Interviewer: The target is a DUF4189 domain-containing protein from Gammaproteobacteria: MKYILTASLAMLFAVGNARAENGCPPGQLPSMANGAITSCTPAPAGYYQQQAPQSQPSGKWITTWGAIAMGSIDATTNYGVTTGKLSKAEAEADALRRCSVHGEKDCQIALSYHNQCAAIVEPHTNGLPLDAGRVSFAHAVSIPEAMKIAQADCRKVNAATPEVDCKVIYKACTEQMFEKF

The starting nanobody, numbered sequentially like the target, is: EVQLVESGGGLVQPGGSLRLSCAASGVTFSNSAMGWFRQAPGKGREFVATHLRSGGISRTNYADSVKGRFTISRDNAGNSVYLQMNSLRAEDTAVYYCLFSYLEIGPSVRRGKYWGQGTQVTVSS

In silico complex, binder last:
């Protein structure tokens, strides 16, 4: 009872939080209530062999990547931005290239994300960028959530300027792409 | 490349009025600010007023020292900005500089910032 039951409870807890196929680990089926998973259980023997569809899919969903790079030219902050890339490395390389296209210096990746949305938030005062302000970057499942996270961070890291106006200057999503066979 | 031309400065008595104008050459950006800074002899450049245009919405900001006396406005095309200065005081004596600042969103997110050459305002008896 001692080791096996403890291991089973820990394994069930860990499995219950896993996010594999359909929100359950491979080989397990979800129990759901109101669109939410309540538990995962092992599939019955033979489940996939006898109920597997015989049709071929007409295509597949592909993960896409976005990235944001930040650099400067003549004491002005500039950014390279991209979405819809097929790998993290490609998105980062493209963002860096776009960041430096006009001779910007010290371009570095600030954010990489996939199948989500991102925002850049800058501190402003008197309708102008704050000279020594710190820029905030966030990603989330939606533009409103990404903006909310980045604006909250912007107010926090620029708190030395109590009247700071944290302004969203960029928002975009990188969405899954359907590729036909 | 934006060029800024200020006009309307001069000598005026205390309590008088002046109207500064600034014309920008170039295309108006959808996200841009125009405004005024001033610099008195021996002092740093200080904020006076801005007119921000973003997403079809306009906002104005004023330094506390000029609020209620100065009014910033911008033409419908957004290429010219004006500063109506009323109830002028000796401490308003300075060189007034026009500012144009923009944000362009594309494959790069780029800023531009341009200053005029300045116009002298002298408030003296």
């Amino acid at each position: 009872m001692k080791y096996i039951l403890t291991a089973s409870l820990a394994m069930l807890f860990a499995v219950g939080n896993a996010r594999a196929e359909n929100g359950c680990p491979p080989g397990q089926l979800p129990s759901m209530a109101n669109g939410a998973i309540t538990s995962c259980t092992p599939a019955p023997a033979g489940y996939y062999q006898q109920q597997a569809p015989q049709s071929q899919p007409s295509g597949k969903w592909i993960t896409t990547w976005g990235a944001i790079a930040m650099g400067s030219i003549d004491a002005t902050t500039n950014y390279g931005v991209t979405t819809g890339k097929l790998s993290k490395a490609e998105a980062e390389a493209d963002a860096l290239r776009r960041c430096s296209v006009h001779g910007e210096k010290d371009c570095q990746i600030a954010l990489s994300y996939h199948n989500q949305c991102a925002a850049i938030v800058e501190p402003h005062t008197n309708g102008l960028p704050l000279d020594a302000g710190r820029v905030s970057f966030a990603h989330a499942v939606s533009i409103p959530e990404a903006m909310k996270i980045a604006q909250a961070d912007c107010r926090k890291v620029n708190a030395a300027t109590p009247e700071v106006d944290c302004k969203v200057i960029y928002k975009a999503c990188t969405e899954q792409m359907f590729e036909k066979f | 490349e934006v060029q800024l031309v200020e006009s309307g400065g001069g000598l005026v008595q205390p309590g008088g009025s002046l109207r500064l104008s600034c014309a920008a050459s170039g295309v108006t950006f959808s996200n841009s600010a125009m405004g005024w800074f001033r610099q008195a002899p021996g002092k740093g450049r200080e904020f006076v007023a801005t007119h921000l245009r973003s997403g079809g919405i306009s906002r104005t900001n004023y330094a506390d020292s000029v609020k209620g006396r100065f009014t910033i406005s911008r033409d419908n095309a957004g290429n010219s900005v004006y500063l109506q200065m009323n109830s002028l005081r000796a401490e308003d004596t300075a060189v007034y500089y026009c500012l144009f600042s923009y944000l362009e969103i594309g494959p790069s997110v780029r800023r531009g910032k341009y200053w005029g050459q300045g116009t002298q305002v002298t408030v003296s008896s």

Designer: All structures and binding outcomes here are computed predictions, and none has been measured.

Interviewer: What verdict would you give V109F with R110T for binding the target?

Designer: Strongly unfavourable; predicted binding falls, and no reliable complex emerges. In the starting binder's CDR3, V109 pairs backbones with the target's Y79 and rests against Y79 and V81. R110 lies against target N78 and hydrogen-bonds to H102. Phenylalanine may crowd this strand pairing, while threonine lacks arginine's reach.

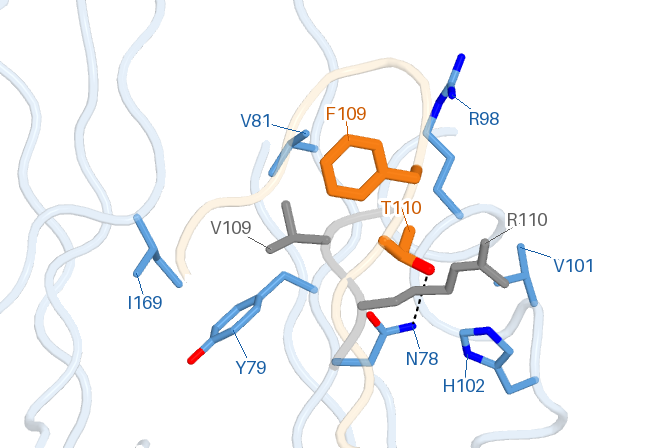
V109F and R110T near target N78, Y79, V81 and H102, with old side chains gray, new ones orange and target residues blue. Here and below, any dashes link polar atoms that lie close in one sampled model; only those that persist from model to model count as bonds in the text.

Interviewer: Up, down, or flat: binding after T50W, R59H and S108W?

Designer: Far down, by prediction, with no dependable pose. In CDR2, T50 hydrogen-bonds to the backbone of target N126 and contacts L128, while R59 forms a salt bridge with target D165. In CDR3, S108 bonds to the backbone of target R98. Two tryptophans may be too bulky, and histidine is a poor salt-bridge partner.

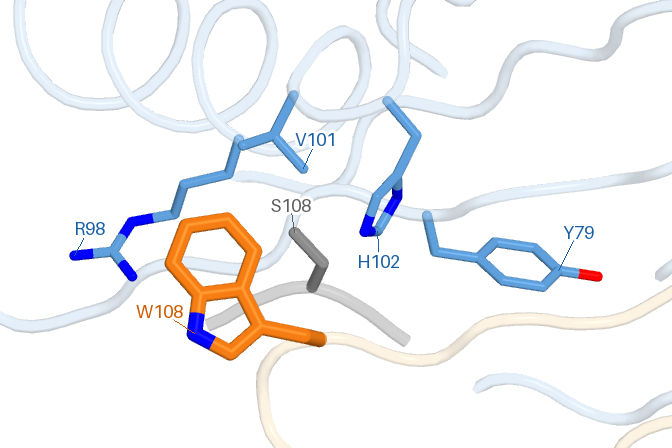
S108W beside target Y79, R98 and H102.

Interviewer: Suppose L103N, R110K and R111Y were introduced. What would happen to binding?

Designer: It would probably weaken greatly; the binder's placement becomes uncertain. Its L103 normally makes a hydrophobic contact with target I169. Its R111 forms a salt bridge with target E122, lies against T76 and P129, and bonds through its backbone to N78. Tyrosine gives up that charge, asparagine is polar, and lysine may not reproduce R110's bond to H102.

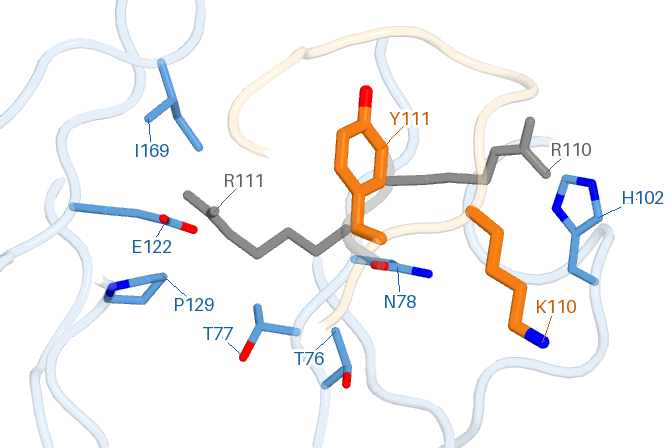
R111Y and R110K, laid onto the earlier pose, near target N78, H102 and E122.

Interviewer: If L99E, V109S and R111K were the only differences from the running best, would binding remain the same?

Designer: No, it is predicted to decrease sharply, without a credible complex. Glutamate puts a charge where CDR3's L99 meets the target's hydrophobic L128, and serine offers target Y79 less surface than valine. Keeping a positive charge at 111 does not rescue this combination.

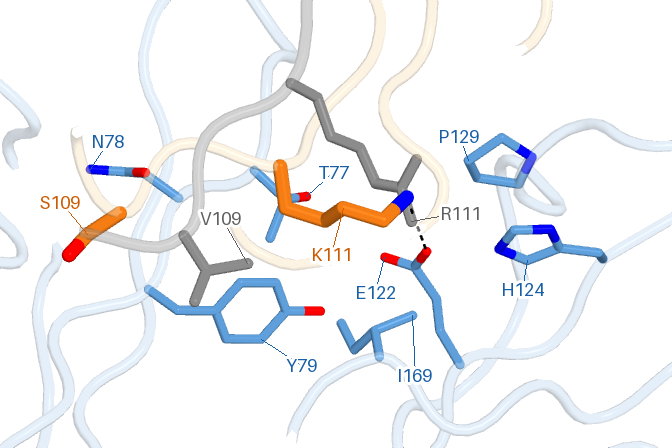
R111K and V109S near target Y79, E122 and P129.

Interviewer: Are T50D and V109R a help, a hindrance, or neither?

Designer: A major predicted hindrance, leaving the pose unresolved. Both changes bring charge to nonpolar contacts, T50's with target L128 and V109's with target Y79 and V81. Burying either charge could be costly.

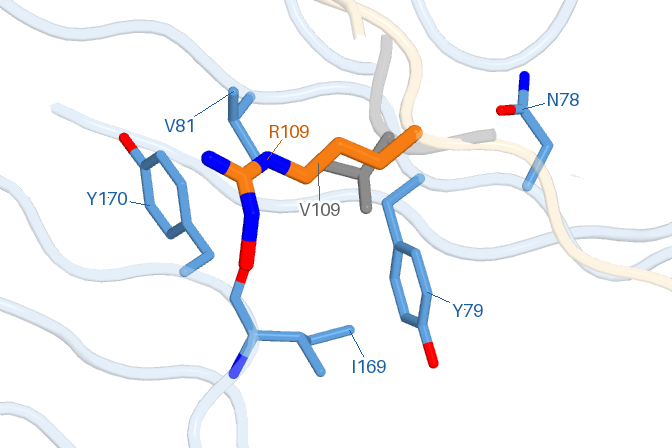
V109R beside target Y79, V81 and I169.

Interviewer: How do T50L, S101G and R111Y change affinity?

Designer: They probably lower it a great deal, and no trustworthy pose remains. Leucine lacks the hydroxyl T50 offers target N126, and tyrosine cannot form a salt bridge with E122. CDR3's S101 only grazes target L128, so glycine sacrifices little contact, though it might loosen the loop.

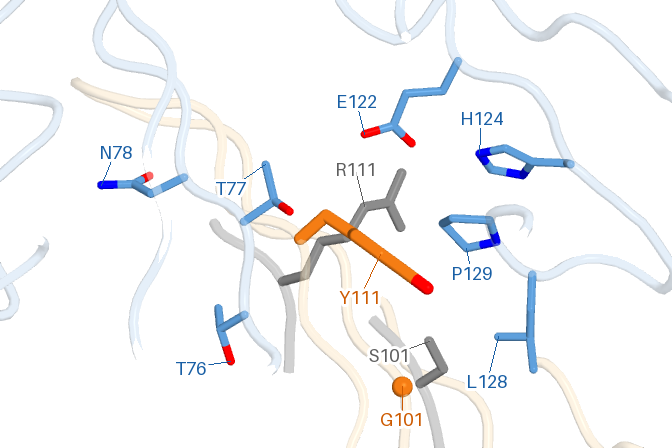
R111Y and S101G near target E122, L128 and P129.

Interviewer: What is your verdict on I105F with R110H?

Designer: Very unfavourable in the prediction, which cannot place the binder securely. CDR3's I105 just brushes target I169, and a ring there may not fit. Histidine is shorter than R110 and may miss target H102. The two effects cannot be separated.

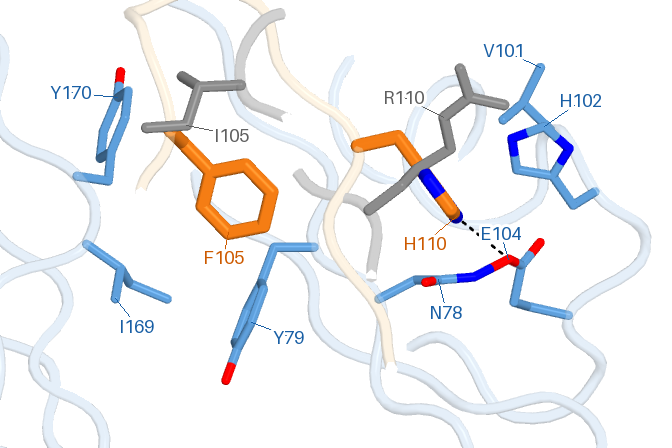
R110H and I105F near target N78, H102 and I169.

Interviewer: Up, down, or flat after L99V and R111E?

Designer: Steeply down, as modelled, with no convincing complex. Valine shortens the side chain reaching target L128. Glutamate reverses the charge facing target E122, plausibly turning attraction into repulsion.

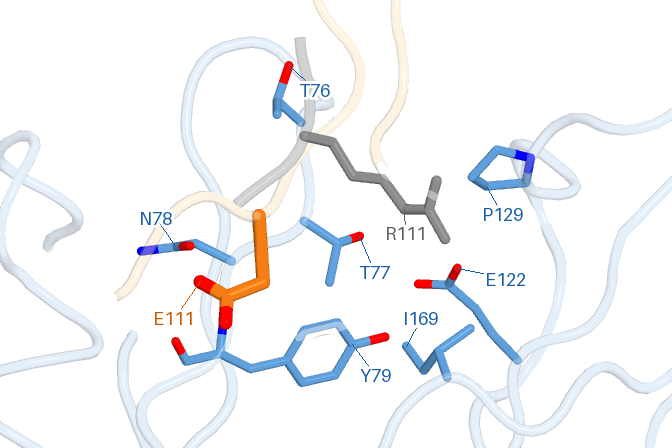
R111E near target T76, E122 and P129.

Interviewer: Suppose the binder carried S108P and R111M. What would happen?

Designer: Binding would probably weaken severely, and the pose is unreliable. Proline removes the hydroxyl that bonds to target R98 and constrains the backbone just before the strand pairing. Methionine keeps much of arginine's length but offers E122 no charge.

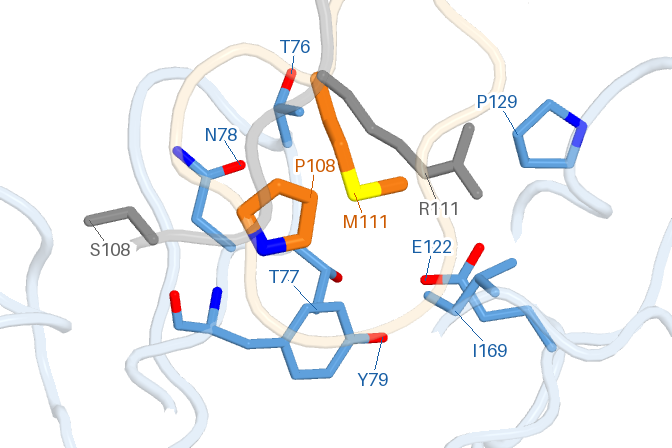
R111M and S108P, laid onto the earlier pose, near target Y79, E122 and P129.

Interviewer: With only T50V and R111N, would binding stay the same?

Designer: No, a large decrease is predicted, with no settled pose. Valine keeps threonine's shape but cannot hydrogen-bond to target N126. Asparagine is short and neutral, probably unable to replace arginine at target E122 and P129.

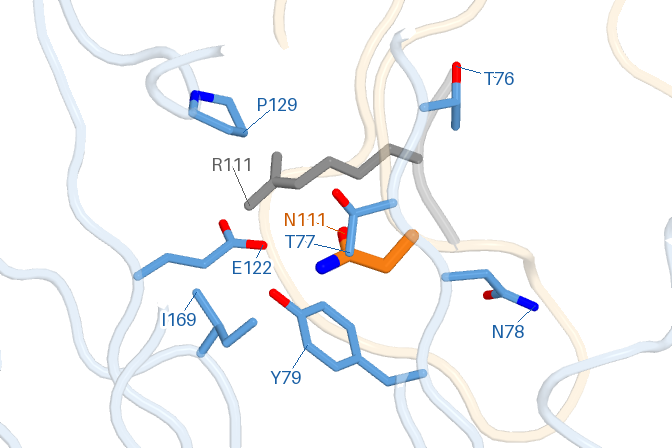
R111N near target N78, E122 and P129.

Interviewer: Could you give me your verdict on R59Q, P107Y and R111Y: help, hindrance, or neither?

Designer: A serious hindrance, by prediction; no firm complex results. The changes remove the charges paired with target D165 and E122. They also replace CDR3's P107, which rests against target R98 and pairs backbones with V81, so the loop's shape may shift too.

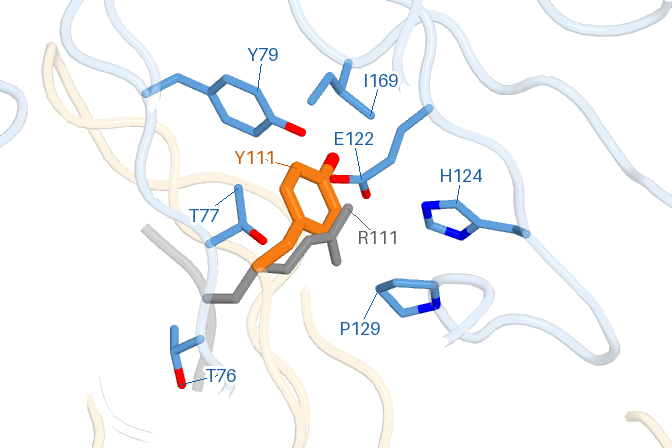
R111Y near target E122, H124 and P129.

Interviewer: How do A33N, L52V and S108G change affinity?

Designer: They probably raise it greatly, and this variant becomes the running best. A33 in CDR1 and L52 in CDR2 scarcely reached target G127; now N33 hydrogen-bonds to its backbone and V52 sits against it. G108 gives up the bond to target R98 and only skims Y79 and V81.

Elsewhere, binder P107 lets go of target V81 and R98, and binder N61 leaves N126. In exchange, S101 meets target P129, while R111 and K113 pair backbones with target T77 and A75, respectively. Glycine's flexibility may let CDR3 settle further along the strand, but no single change can take the credit.

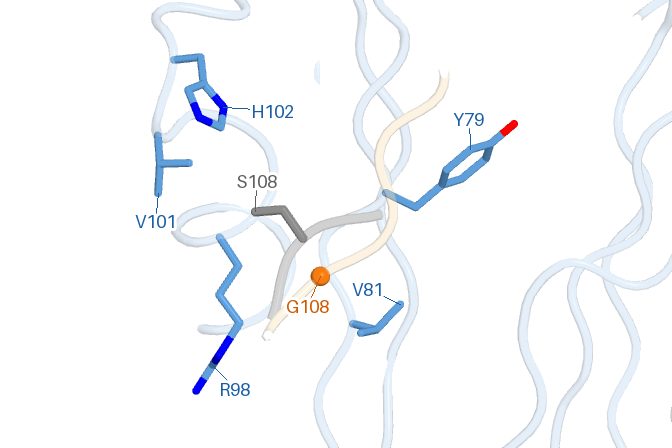
S108G near target Y79, V81 and R98.

Interviewer: What verdict would you give N33Y with S101L?

Designer: Strongly unfavourable against the new running best; predicted binding drops and the pose is doubtful. Tyrosine removes the amide that bonds to target G127, and leucine enlarges the small residue against P129. Both may crowd this target loop.

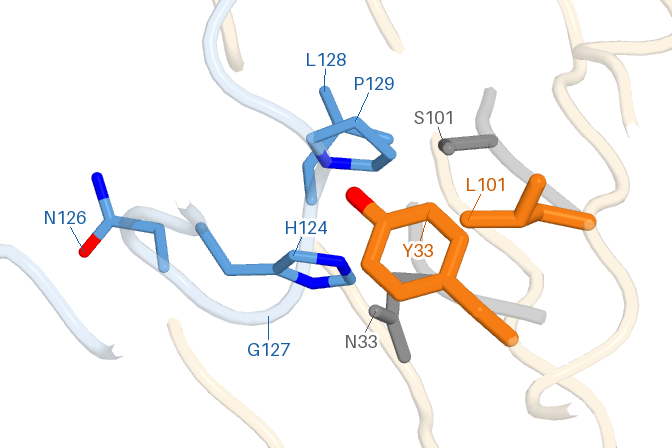
N33Y and S101L near target G127, L128 and P129.

Interviewer: Up, down, or flat: L103T, V109I and R110I?

Designer: Far down, by prediction, with a shifted pose. T103 retains only a faint touch on target I169 and K167. V109 paired backbones with target Y79 and nestled against Y79, I169 and Y170, whereas I109 holds no consistent contact. I110 still meets target H102, trading T76 for N78.

Binder R59, N61 and I105 gain contacts, including the salt bridge with target D165, but S101 and R111 leave target P129, and K113 leaves A75. Even a conservative change at 109 may disturb the strand pairing, though it is not isolated here.

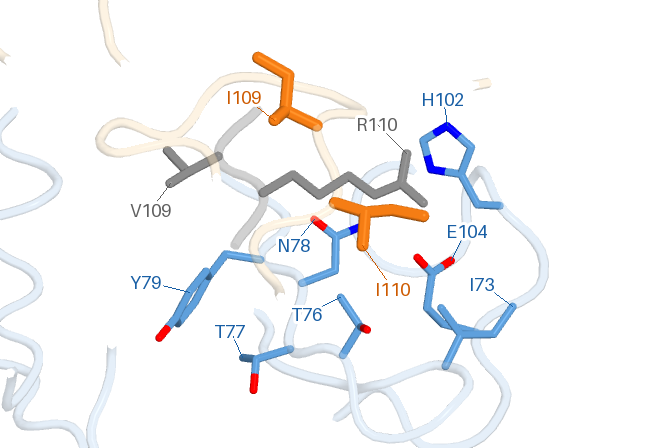
R110I and V109I near target N78, Y79 and H102.

Interviewer: Suppose L99V and R110E were introduced. What then?

Designer: Binding would probably weaken a lot, with no believable pose. Valine may fall short of target L128, and glutamate replaces the long, positive side chain lying against target T76 and H102.

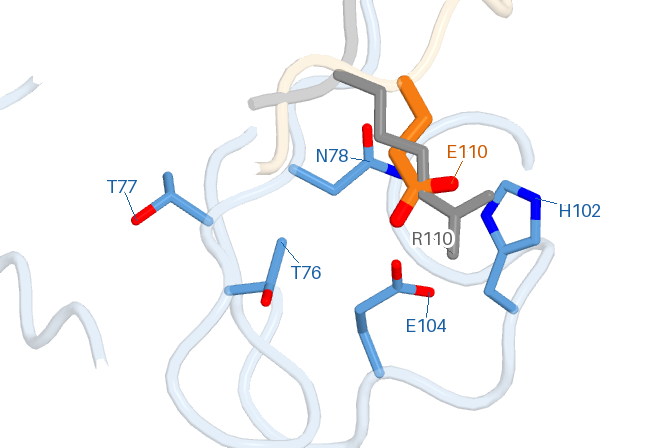
R110E near target T76, H102 and E104.

Interviewer: If I57S and K113Y were the only differences, would binding remain the same?

Designer: No, it is predicted to increase, making this the running best. CDR2 position 57 has no lasting target contact either way. In CDR3, Y113 keeps lysine's hydrogen bonds to the backbones of target A75 and P129. It loses the salt bridge with D131 but lies against both P129 and D131. That broader surface may explain the gain, although I57S could contribute indirectly.

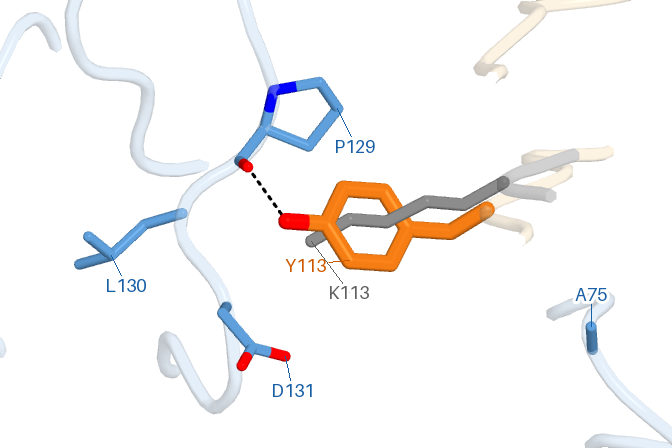
K113Y beside target A75, P129 and D131.

Interviewer: Are L103Y and R110E a help, a hindrance, or neither?

Designer: A large predicted hindrance, and the complex is poorly defined. Tyrosine may fit target I169 less well than leucine, while glutamate again replaces the arginine resting on H102. R110E has now fared badly with two different partners, which casts suspicion on it without isolating it.

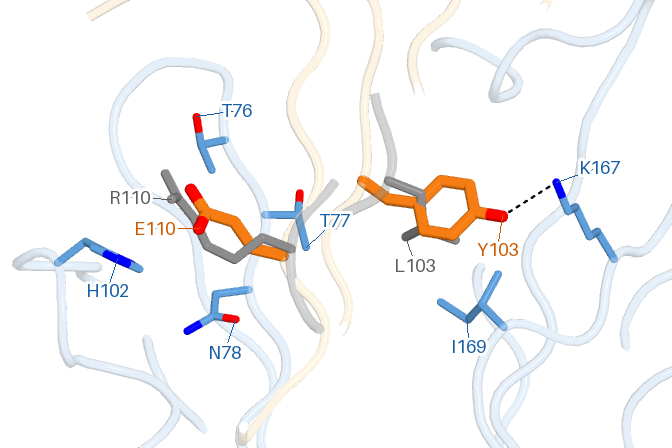
R110E and L103Y near target H102, K167 and I169.

Interviewer: How do R111S and Y114G change affinity?

Designer: They probably lower it substantially. R111 paired backbones with target T77, formed the E122 salt bridge, bonded to H124 and lay against P129; serine keeps only a hydrogen bond to E122. CDR3's Y114 covered target A75 and T76, whereas glycine hardly reaches A75. Neighbouring Y113 also loses its bond to P129 and its contact with D131, suggesting these residues support one another.

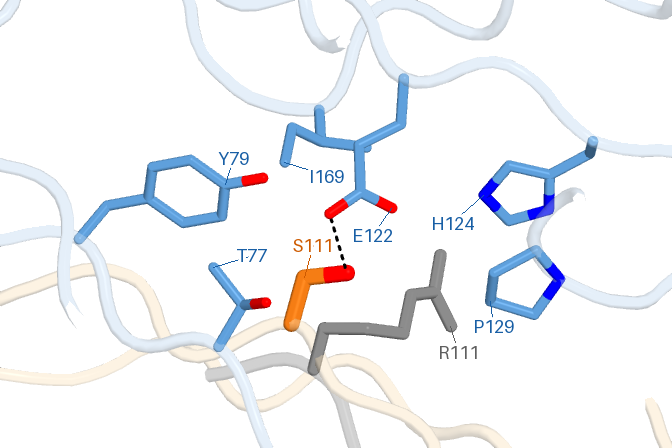
R111S near target T77, E122, H124 and P129.

Interviewer: Which design is best overall?

Designer: The one carrying A33N, L52V, I57S, S108G and K113Y, which has a confidently modelled interface and is predicted to bind far better than the start: EVQLVESGGGLVQPGGSLRLSCAASGVTFSNSNMGWFRQAPGKGREFVATHVRSGGSSRTNYADSVKGRFTISRDNAGNSVYLQMNSLRAEDTAVYYCLFSYLEIGPGVRRGYYWGQGTQVTVSS

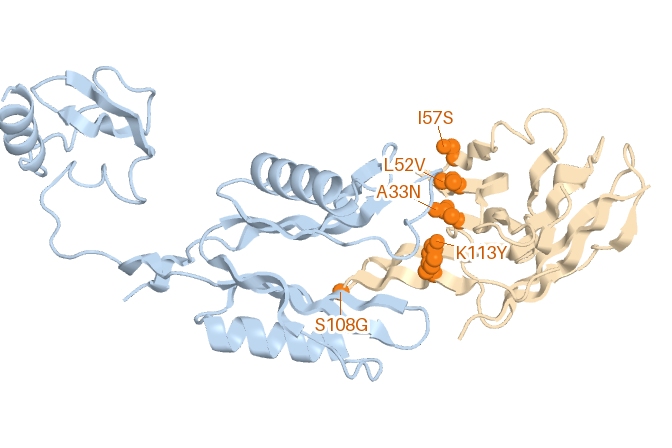
The whole final complex, with the target pale blue, the binder pale orange and side chains differing from the start as orange spheres.

Interviewer: What does this target want from a binder?

Designer: The predictions favor a CDR3 that pairs its backbone with the target's, through V109 to Y79, R111 to T77 and Y113 to A75. They favor compact valine at 109 against target Y79 and Y170, arginine at 110 against H102, and arginine at 111 reaching E122 and H124. Tyrosines at 113 and 114 cover target P129, D131, A75 and T76, and L103 meets I169.

The target's loop from N126 to P129 suits close, largely nonpolar contact. Binder F37, T50 and L99 surround L128, F47 meets N126, V52 meets G127, and small S101 meets P129. Glycine at 108 and asparagine at 33 belong to the favored combination, although N33's hydrogen bond is not evident in the final model.

The predictions discourage charge beside target L128 or Y79, added bulk at binder positions 50, 101, 108 and 109, and replacing R110 or R111. Since every variant combines changes, these preferences are inferences about individual positions.